Mutating a minibinder against the cytochrome c oxidase copper chaperone

The target is the cytochrome c oxidase copper chaperone from Eumetazoa, or possibly one domain of it: MDSGTSKEISQAPSTPINSGTATEKPKCKACCACPETKRARDQCIVERGEENCSALIEAHKICMRSAGFNI

The starting design is a minibinder of 89 residues: SEEERKGLRYMRFLEREQGEEEVRRISSRLIRILRAMPPSRRMAREMLEIPESPQALIGLLMGLLAIMRREDPRVARWIAEMLRIIRAQ

In silico complex, binder last:
């Protein structure tokens, strides 16, 4: 009747800390991220037109991706 | 005019990047403010908080000027005055 136990349950649910989520920013939405590149992009597009601003458009996209946004 | 054309092109860029609903929401808020009060320096400063930069506000107002010139010329004149106030700062 008795079957040997082959398991250990010395596993307590510990509180593993995920880095990067312990601090909360008051405002960190896509519309608010990367304000410096957003301002440069917008200034260029308003003054010169989108077709003349691809480097600044790409720079803003790179900044957004670095901040963890998709695209 | 060229200014209006630049503004409309900027608005179309924003629509592709942020979606038509978001641009409409921001535009409606700006127009509602302009209808409620005559343009002033205080109003210009408050409007800068909506699109988060003076460049974005200028671009949106330039495109809205083109749109409102046909739909509500009184509001279009107020947009033109707001642009002058913002640029003088």

The site on the target is mostly helical. Its hydrophobic residues I45 and V46 sit among charged and polar ones, including K38, R39, R41, D42, Q43, E47 and E50. The binder faces this surface with helix 1, helix 4 and the loop leading into helix 4.

All structures and changes in binding here come from computation, not measurement. Each candidate is compared with the parent, meaning the best design so far.

The first candidate carries K6H and Q55D. The binder's K6, on helix 1, hydrogen-bonds to the backbone of target E47, while its Q55, on helix 4, lies against target R39, D42 and Q43. If these mutations are engineered into the binder, the target is predicted to find it a far looser partner. No reliable pose emerges, so there are no new contacts to read. An aspartate near target D42 could be repelled, but either mutation may be responsible. The starting design remains the parent.

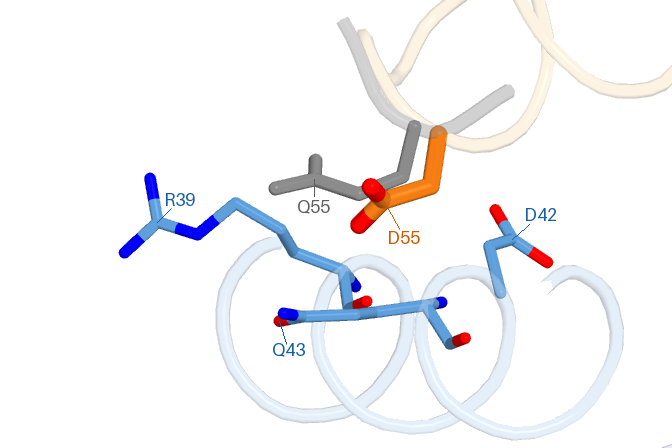
Q55D is overlaid on the parent's pose beside target R39, D42 and Q43, with the old side chain gray, the new one orange and the target's residues blue. Throughout, dashed lines are the polar contacts of just the one model drawn; only those that persist from model to model count as bonds in the text.

Next come K6F and Y10L. Besides the lysine that reaches target E47, this replaces a helix 1 tyrosine that hydrogen-bonds to target D42 and rests on D42, I45 and V46. Set against the parent, the candidate's computed binding is far inferior, and its placement is uncertain. Neither new side chain can form a hydrogen bond, which may be part of the cost.

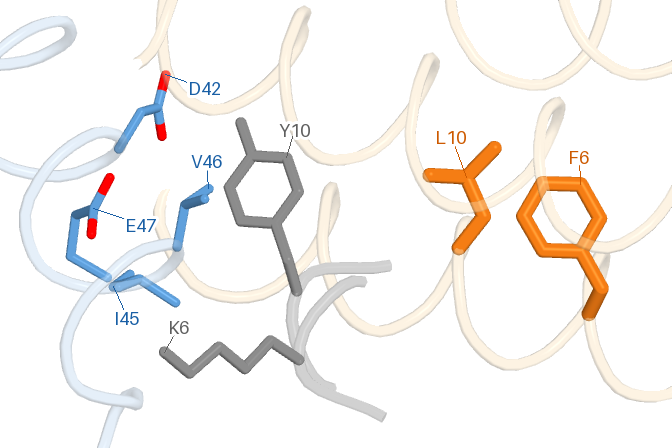
Y10L and K6F are overlaid on the parent's pose with target D42, I45, V46 and E47.

Q55S and G59Q both fall on helix 4, where Q55 meets target R39, D42 and Q43, and G59 only grazes target V46. In the prediction, the pair seems to hurt. The complex has no dependable geometry. Serine may be too short to cover the same surface, or the new glutamine too polar for a valine neighbor.

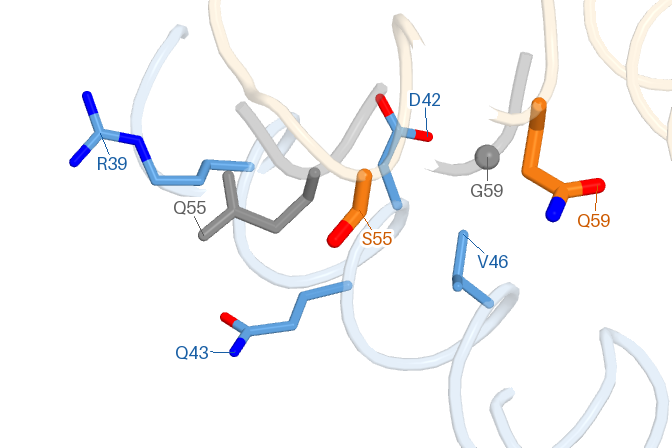
Q55S and G59Q appear with target R39, D42, Q43 and V46.

K6N with Q55T revisits the binder's hydrogen bond to target E47 and its contact with target R39, D42 and Q43. These mutations are expected to leave it a weaker binder. No clear pose is found. Both replacements are polar but shorter than the originals, so lost reach is one possible explanation.

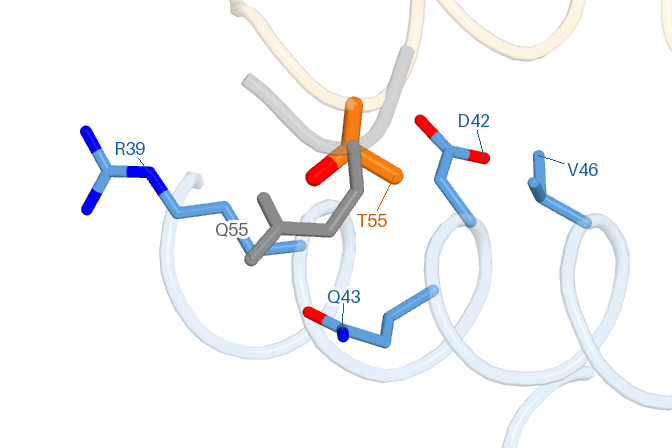
Q55T is shown with target R39, D42, Q43 and V46.

F13Q changes a single residue on helix 1, whose ring nestles against target R41, I45, E50 and I57. With this mutation, the modelled binder appears to hold the target less tightly, and it cannot be placed with confidence. The ring probably covers the isoleucines and the nonpolar stems of the charged residues in a way that an amide cannot.

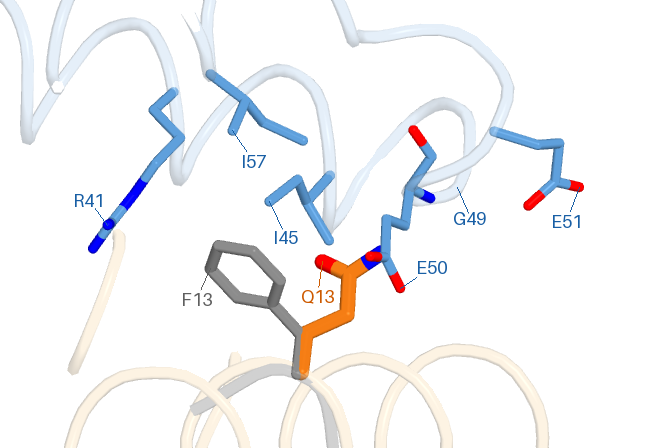
F13Q is overlaid on the parent's pose near target R41, I45, E50 and I57.

Y10R puts an arginine in place of the tyrosine that contacts target D42, I45 and V46. The predicted binding call is a large loss, with no trustworthy pose. Arginine could in principle pair with target D42, but that possibility apparently does not make up for a ring lying on the hydrophobic patch.

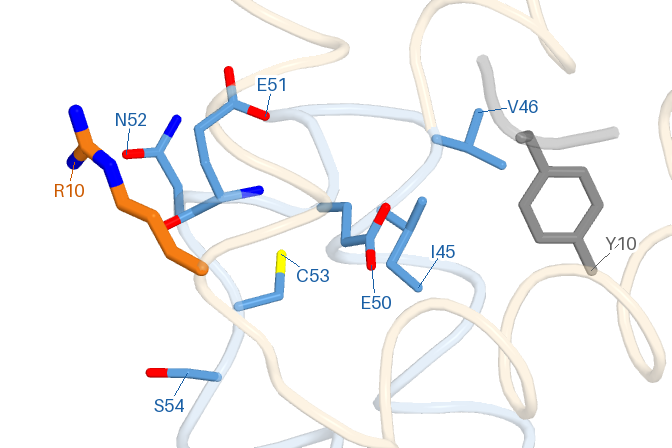
Y10R is overlaid on the parent's pose near target I45, V46, E50 and E51.

F13K and R16K alter adjacent turns of helix 1: the ring against target I45 and its neighbors, and an arginine that forms a salt bridge with target E50. With both built in, the target is expected to find the binder a much looser partner. The pose is unresolved. R16K preserves the charge, which makes F13K the more natural suspect, although this candidate cannot separate them.

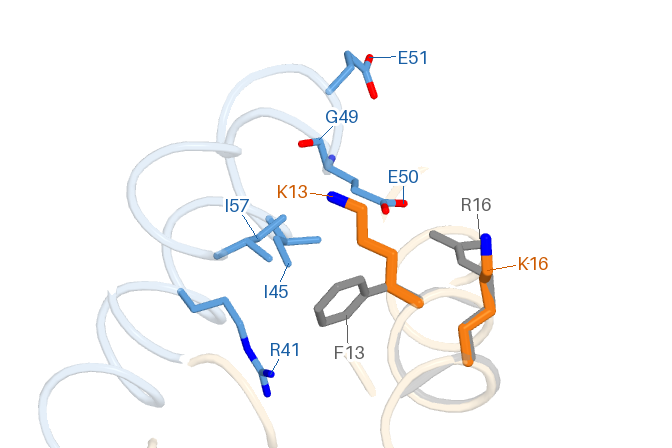
F13K and R16K are overlaid on the parent's pose near target R41, I45, E50 and I57.

F13K now comes alone, replacing the ring that touches target R41, I45, E50 and I57. Compared with the parent, its predicted binding is far inferior, again without a settled pose. This mutation is therefore enough for a large loss, while the effect of R16K stays unknown. Like glutamine, lysine gives up the ring, and it may also bring a positive charge too close to target R41.

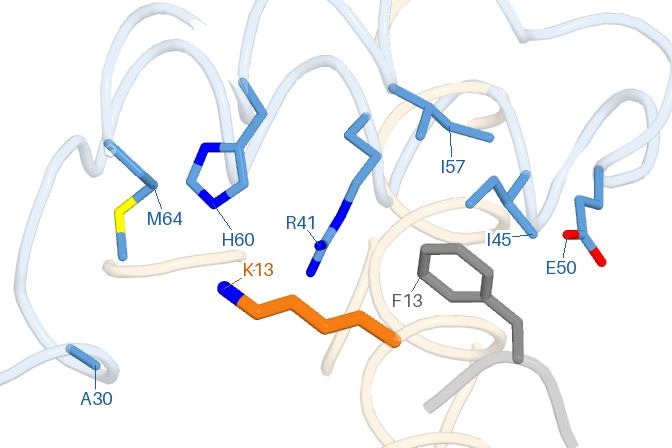
F13K is overlaid on the parent's pose among target residues including R41, I45, E50 and I57.

Y10L also gets a turn on its own, removing the tyrosine's hydrogen bond to target D42 and its ring from target I45 and V46. The change seems to hurt computed binding, and the binder's position is left in doubt. Taken with Y10R, this suggests that neither hydrophobicity nor hydrogen bonding alone substitutes for tyrosine. The loss is milder than with K6F included, hinting that K6F has its own cost.

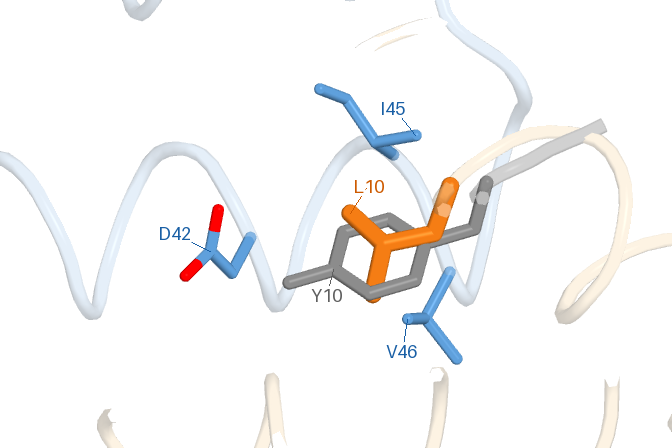
Y10L is shown with target D42, I45 and V46.

Q18R and Q55R add positive charge to helices 1 and 4. The binder's Q18 just brushes target R41, and its Q55 lies on target R39, D42 and Q43. The pair is predicted to leave a much weaker binder, with no convincing pose. Each new arginine would be near a target arginine, so repulsion at either spot is plausible.

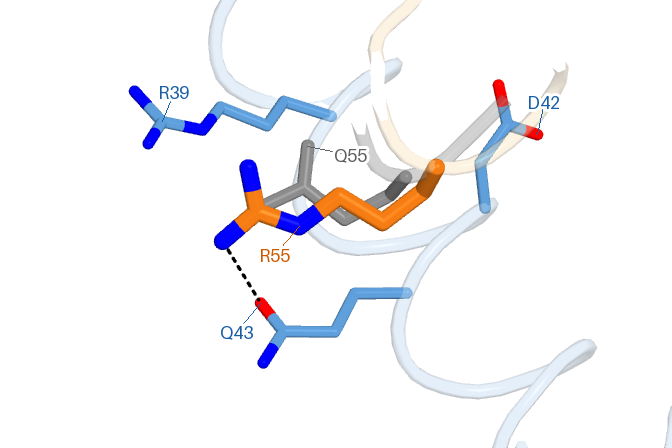
Q55R is shown with target R39, D42 and Q43.

R9Y replaces a helix 1 arginine that forms a salt bridge with target E51. With R9Y, the modelled binder appears to bind far less tightly and finds no definite placement. Losing a positive charge beside an acidic stretch of the target is the likely reason. The parent is still the starting design.

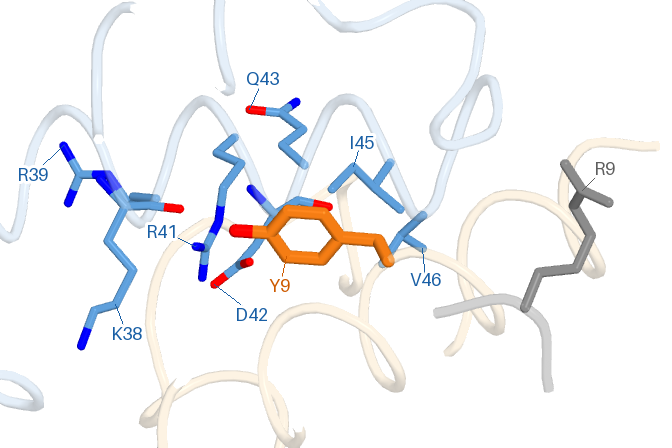
R9Y is overlaid on the parent's pose with target residues including R41, D42, I45 and V46.

G59F puts an aromatic ring on helix 4, where glycine scarcely reaches target V46. The computed binding call is a gain. F59 now lies against target D42, Q43 and V46, probably filling space that glycine leaves empty. The rest of the interface adjusts too. Binder K6 gains contact with target V46 and a salt bridge to E47, and binder R9 hydrogen-bonds to the backbone of target V46. In exchange, binder Y10 loses its packing against target I45, as does binder Q55 against target D42 and Q43. This candidate becomes the parent.

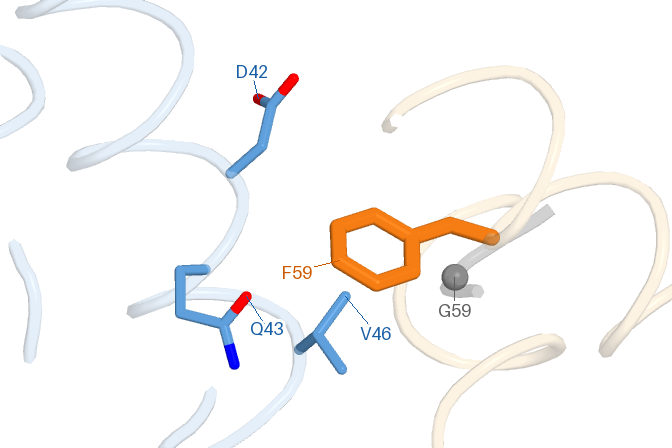
G59F is shown with target D42, Q43 and V46.

R9K keeps the charge of an arginine that, in this parent, rests on target V46 and hydrogen-bonds to the backbone of V46 and E47. If lysine is installed, the target is predicted to find the binder a looser partner. K9 makes only glancing contact with target I45. Elsewhere, binder E17 loses a salt bridge to target R41, and binder E52 gains contact with target C31. Since tyrosine also falls short here, the position seems to favor arginine's combination of charge, reach and hydrogen-bond donors. R9 is retained.

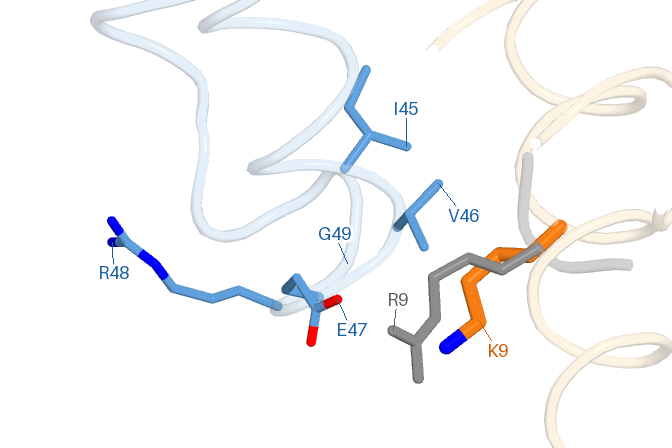
R9K is shown beside the target stretch from I45 to G49.

F59N exchanges the ring lying on target D42, Q43 and V46 for a small amide. Set against the parent, its computed binding is far inferior, and no credible pose remains. Asparagine is probably too short and too polar to cover that surface.

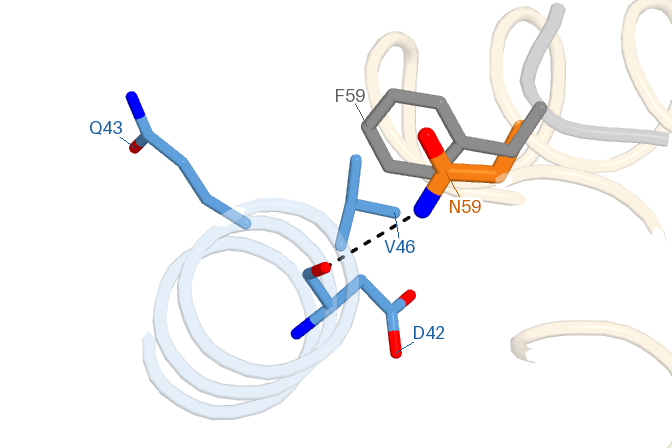
F59N is shown with target D42, Q43 and V46.

K6R and F13Y both sit on helix 1. The binder's K6 touches target V46 and pairs with E47, while its F13 contacts target R41, I45 and E50. Together the mutations seem to hurt predicted binding badly. Yet R6 keeps the salt bridge and the contact with target V46, and Y13 keeps the ring's neighbors while adding a hydrogen bond to target R41. Position 6 does give up packing against target E47, but the contacts do not explain so large a loss, and neither mutation can be singled out.

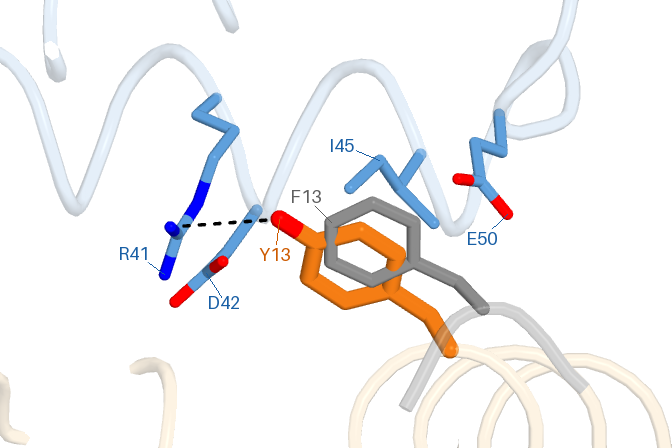
F13Y is shown with target R41, D42, I45 and E50.

F59H offers a different ring where phenylalanine meets target D42, Q43 and V46. It is predicted to leave the design a much weaker binder. H59 retains contact only with target V46. Read alongside F59N, this suggests that the position needs a broad nonpolar surface, which a smaller polar ring does not supply. The parent keeps F59.

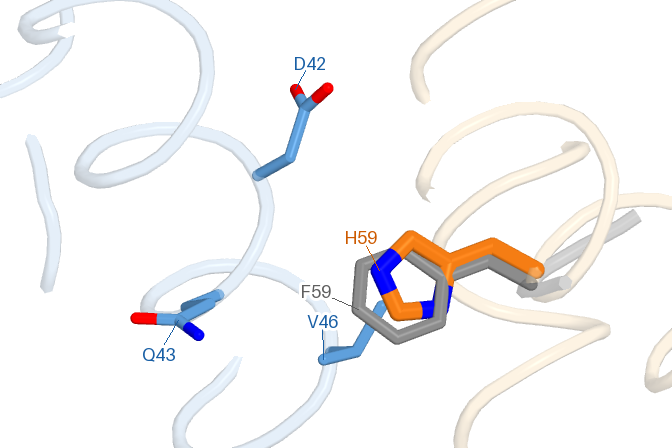
F59H is shown with target D42, Q43 and V46.

S53D lies in the loop before helix 4, where serine makes only faint contact with target K38. With S53D, the modelled binder appears to bind more tightly. D53 forms a salt bridge with target K38, although it also sits near the like charge of target D42. The attraction presumably outweighs the repulsion. S53D joins G59F in the parent.

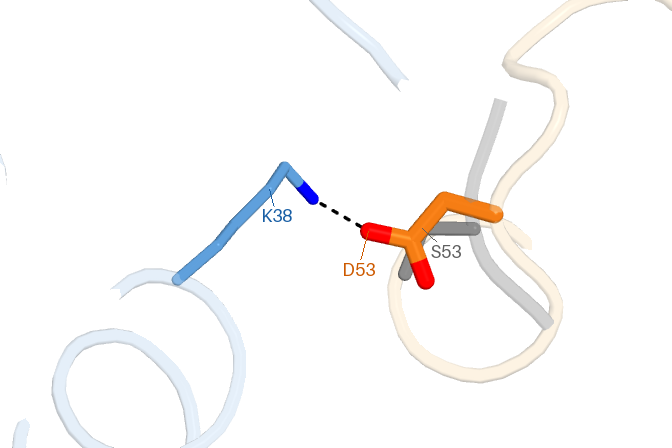
S53D is shown with target K38.

M47L and E52H change helix 3 and that same loop, respectively. The binder's M47 has no consistent contact with the target, while its E52, in this parent, forms a salt bridge with target K29 and touches C31. The predicted binding call is a gain, and both mutations are kept. L47 likewise makes no lasting contact, whereas H52 gives up the salt bridge and settles against target C28, C31 and C32. A ring may suit these fairly nonpolar cysteines better than a carboxylate does, but L47 could act through the binder's fold, so the credit belongs to the pair.

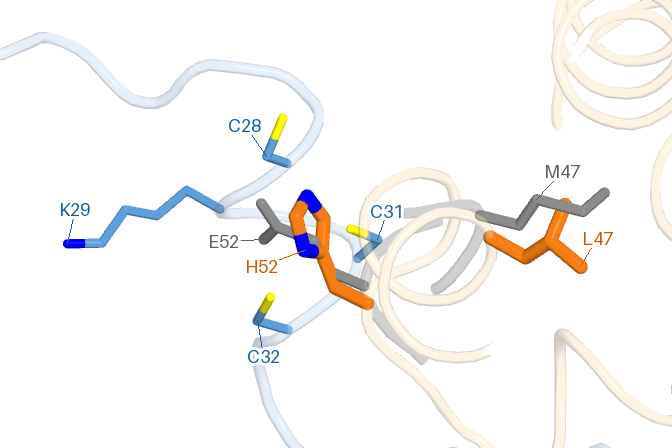
E52H and M47L are shown with target C28, K29, C31 and C32.

The best design overall carries M47L, E52H, S53D and G59F. It is predicted to bind far better than the start, with a confidently modelled interface. Its sequence is: SEEERKGLRYMRFLEREQGEEEVRRISSRLIRILRAMPPSRRMARELLEIPHDPQALIFLLMGLLAIMRREDPRVARWIAEMLRIIRAQ

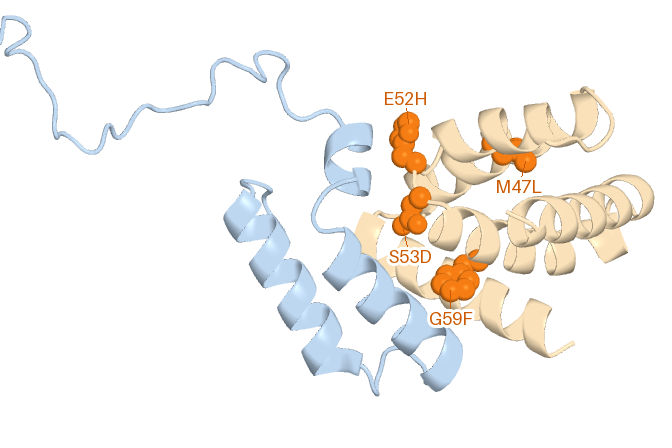
The whole final complex has the target in pale blue and the binder in pale orange, with side chains that differ from the start as orange spheres.

For this target, the predictions favor aromatic side chains over the helical surface around its I45 and V46. On the binder, that means tyrosine at position 10, which also hydrogen-bonds to target D42, and phenylalanine at 13 and 59. Around those rings, the favored design matches the target's charges: binder K6 pairs with target E47, binder R16 with target E50, binder E17 with target R41, and binder D53 with target K38, though only the last is tested by a mutation on its own. Arginine is preferred at binder position 9, where it reaches the target's backbone. Glutamine at 55, against target R39 and Q43, and histidine at 52, against the target's cysteines, have support only from paired mutations, the latter together with L47.

The predictions argue against glutamine or lysine at binder position 13, leucine or arginine at 10, and smaller polar residues at 59. They also counsel care with swaps that look conservative, since R9K and the K6R and F13Y pair preserve charge and general character yet weaken computed binding.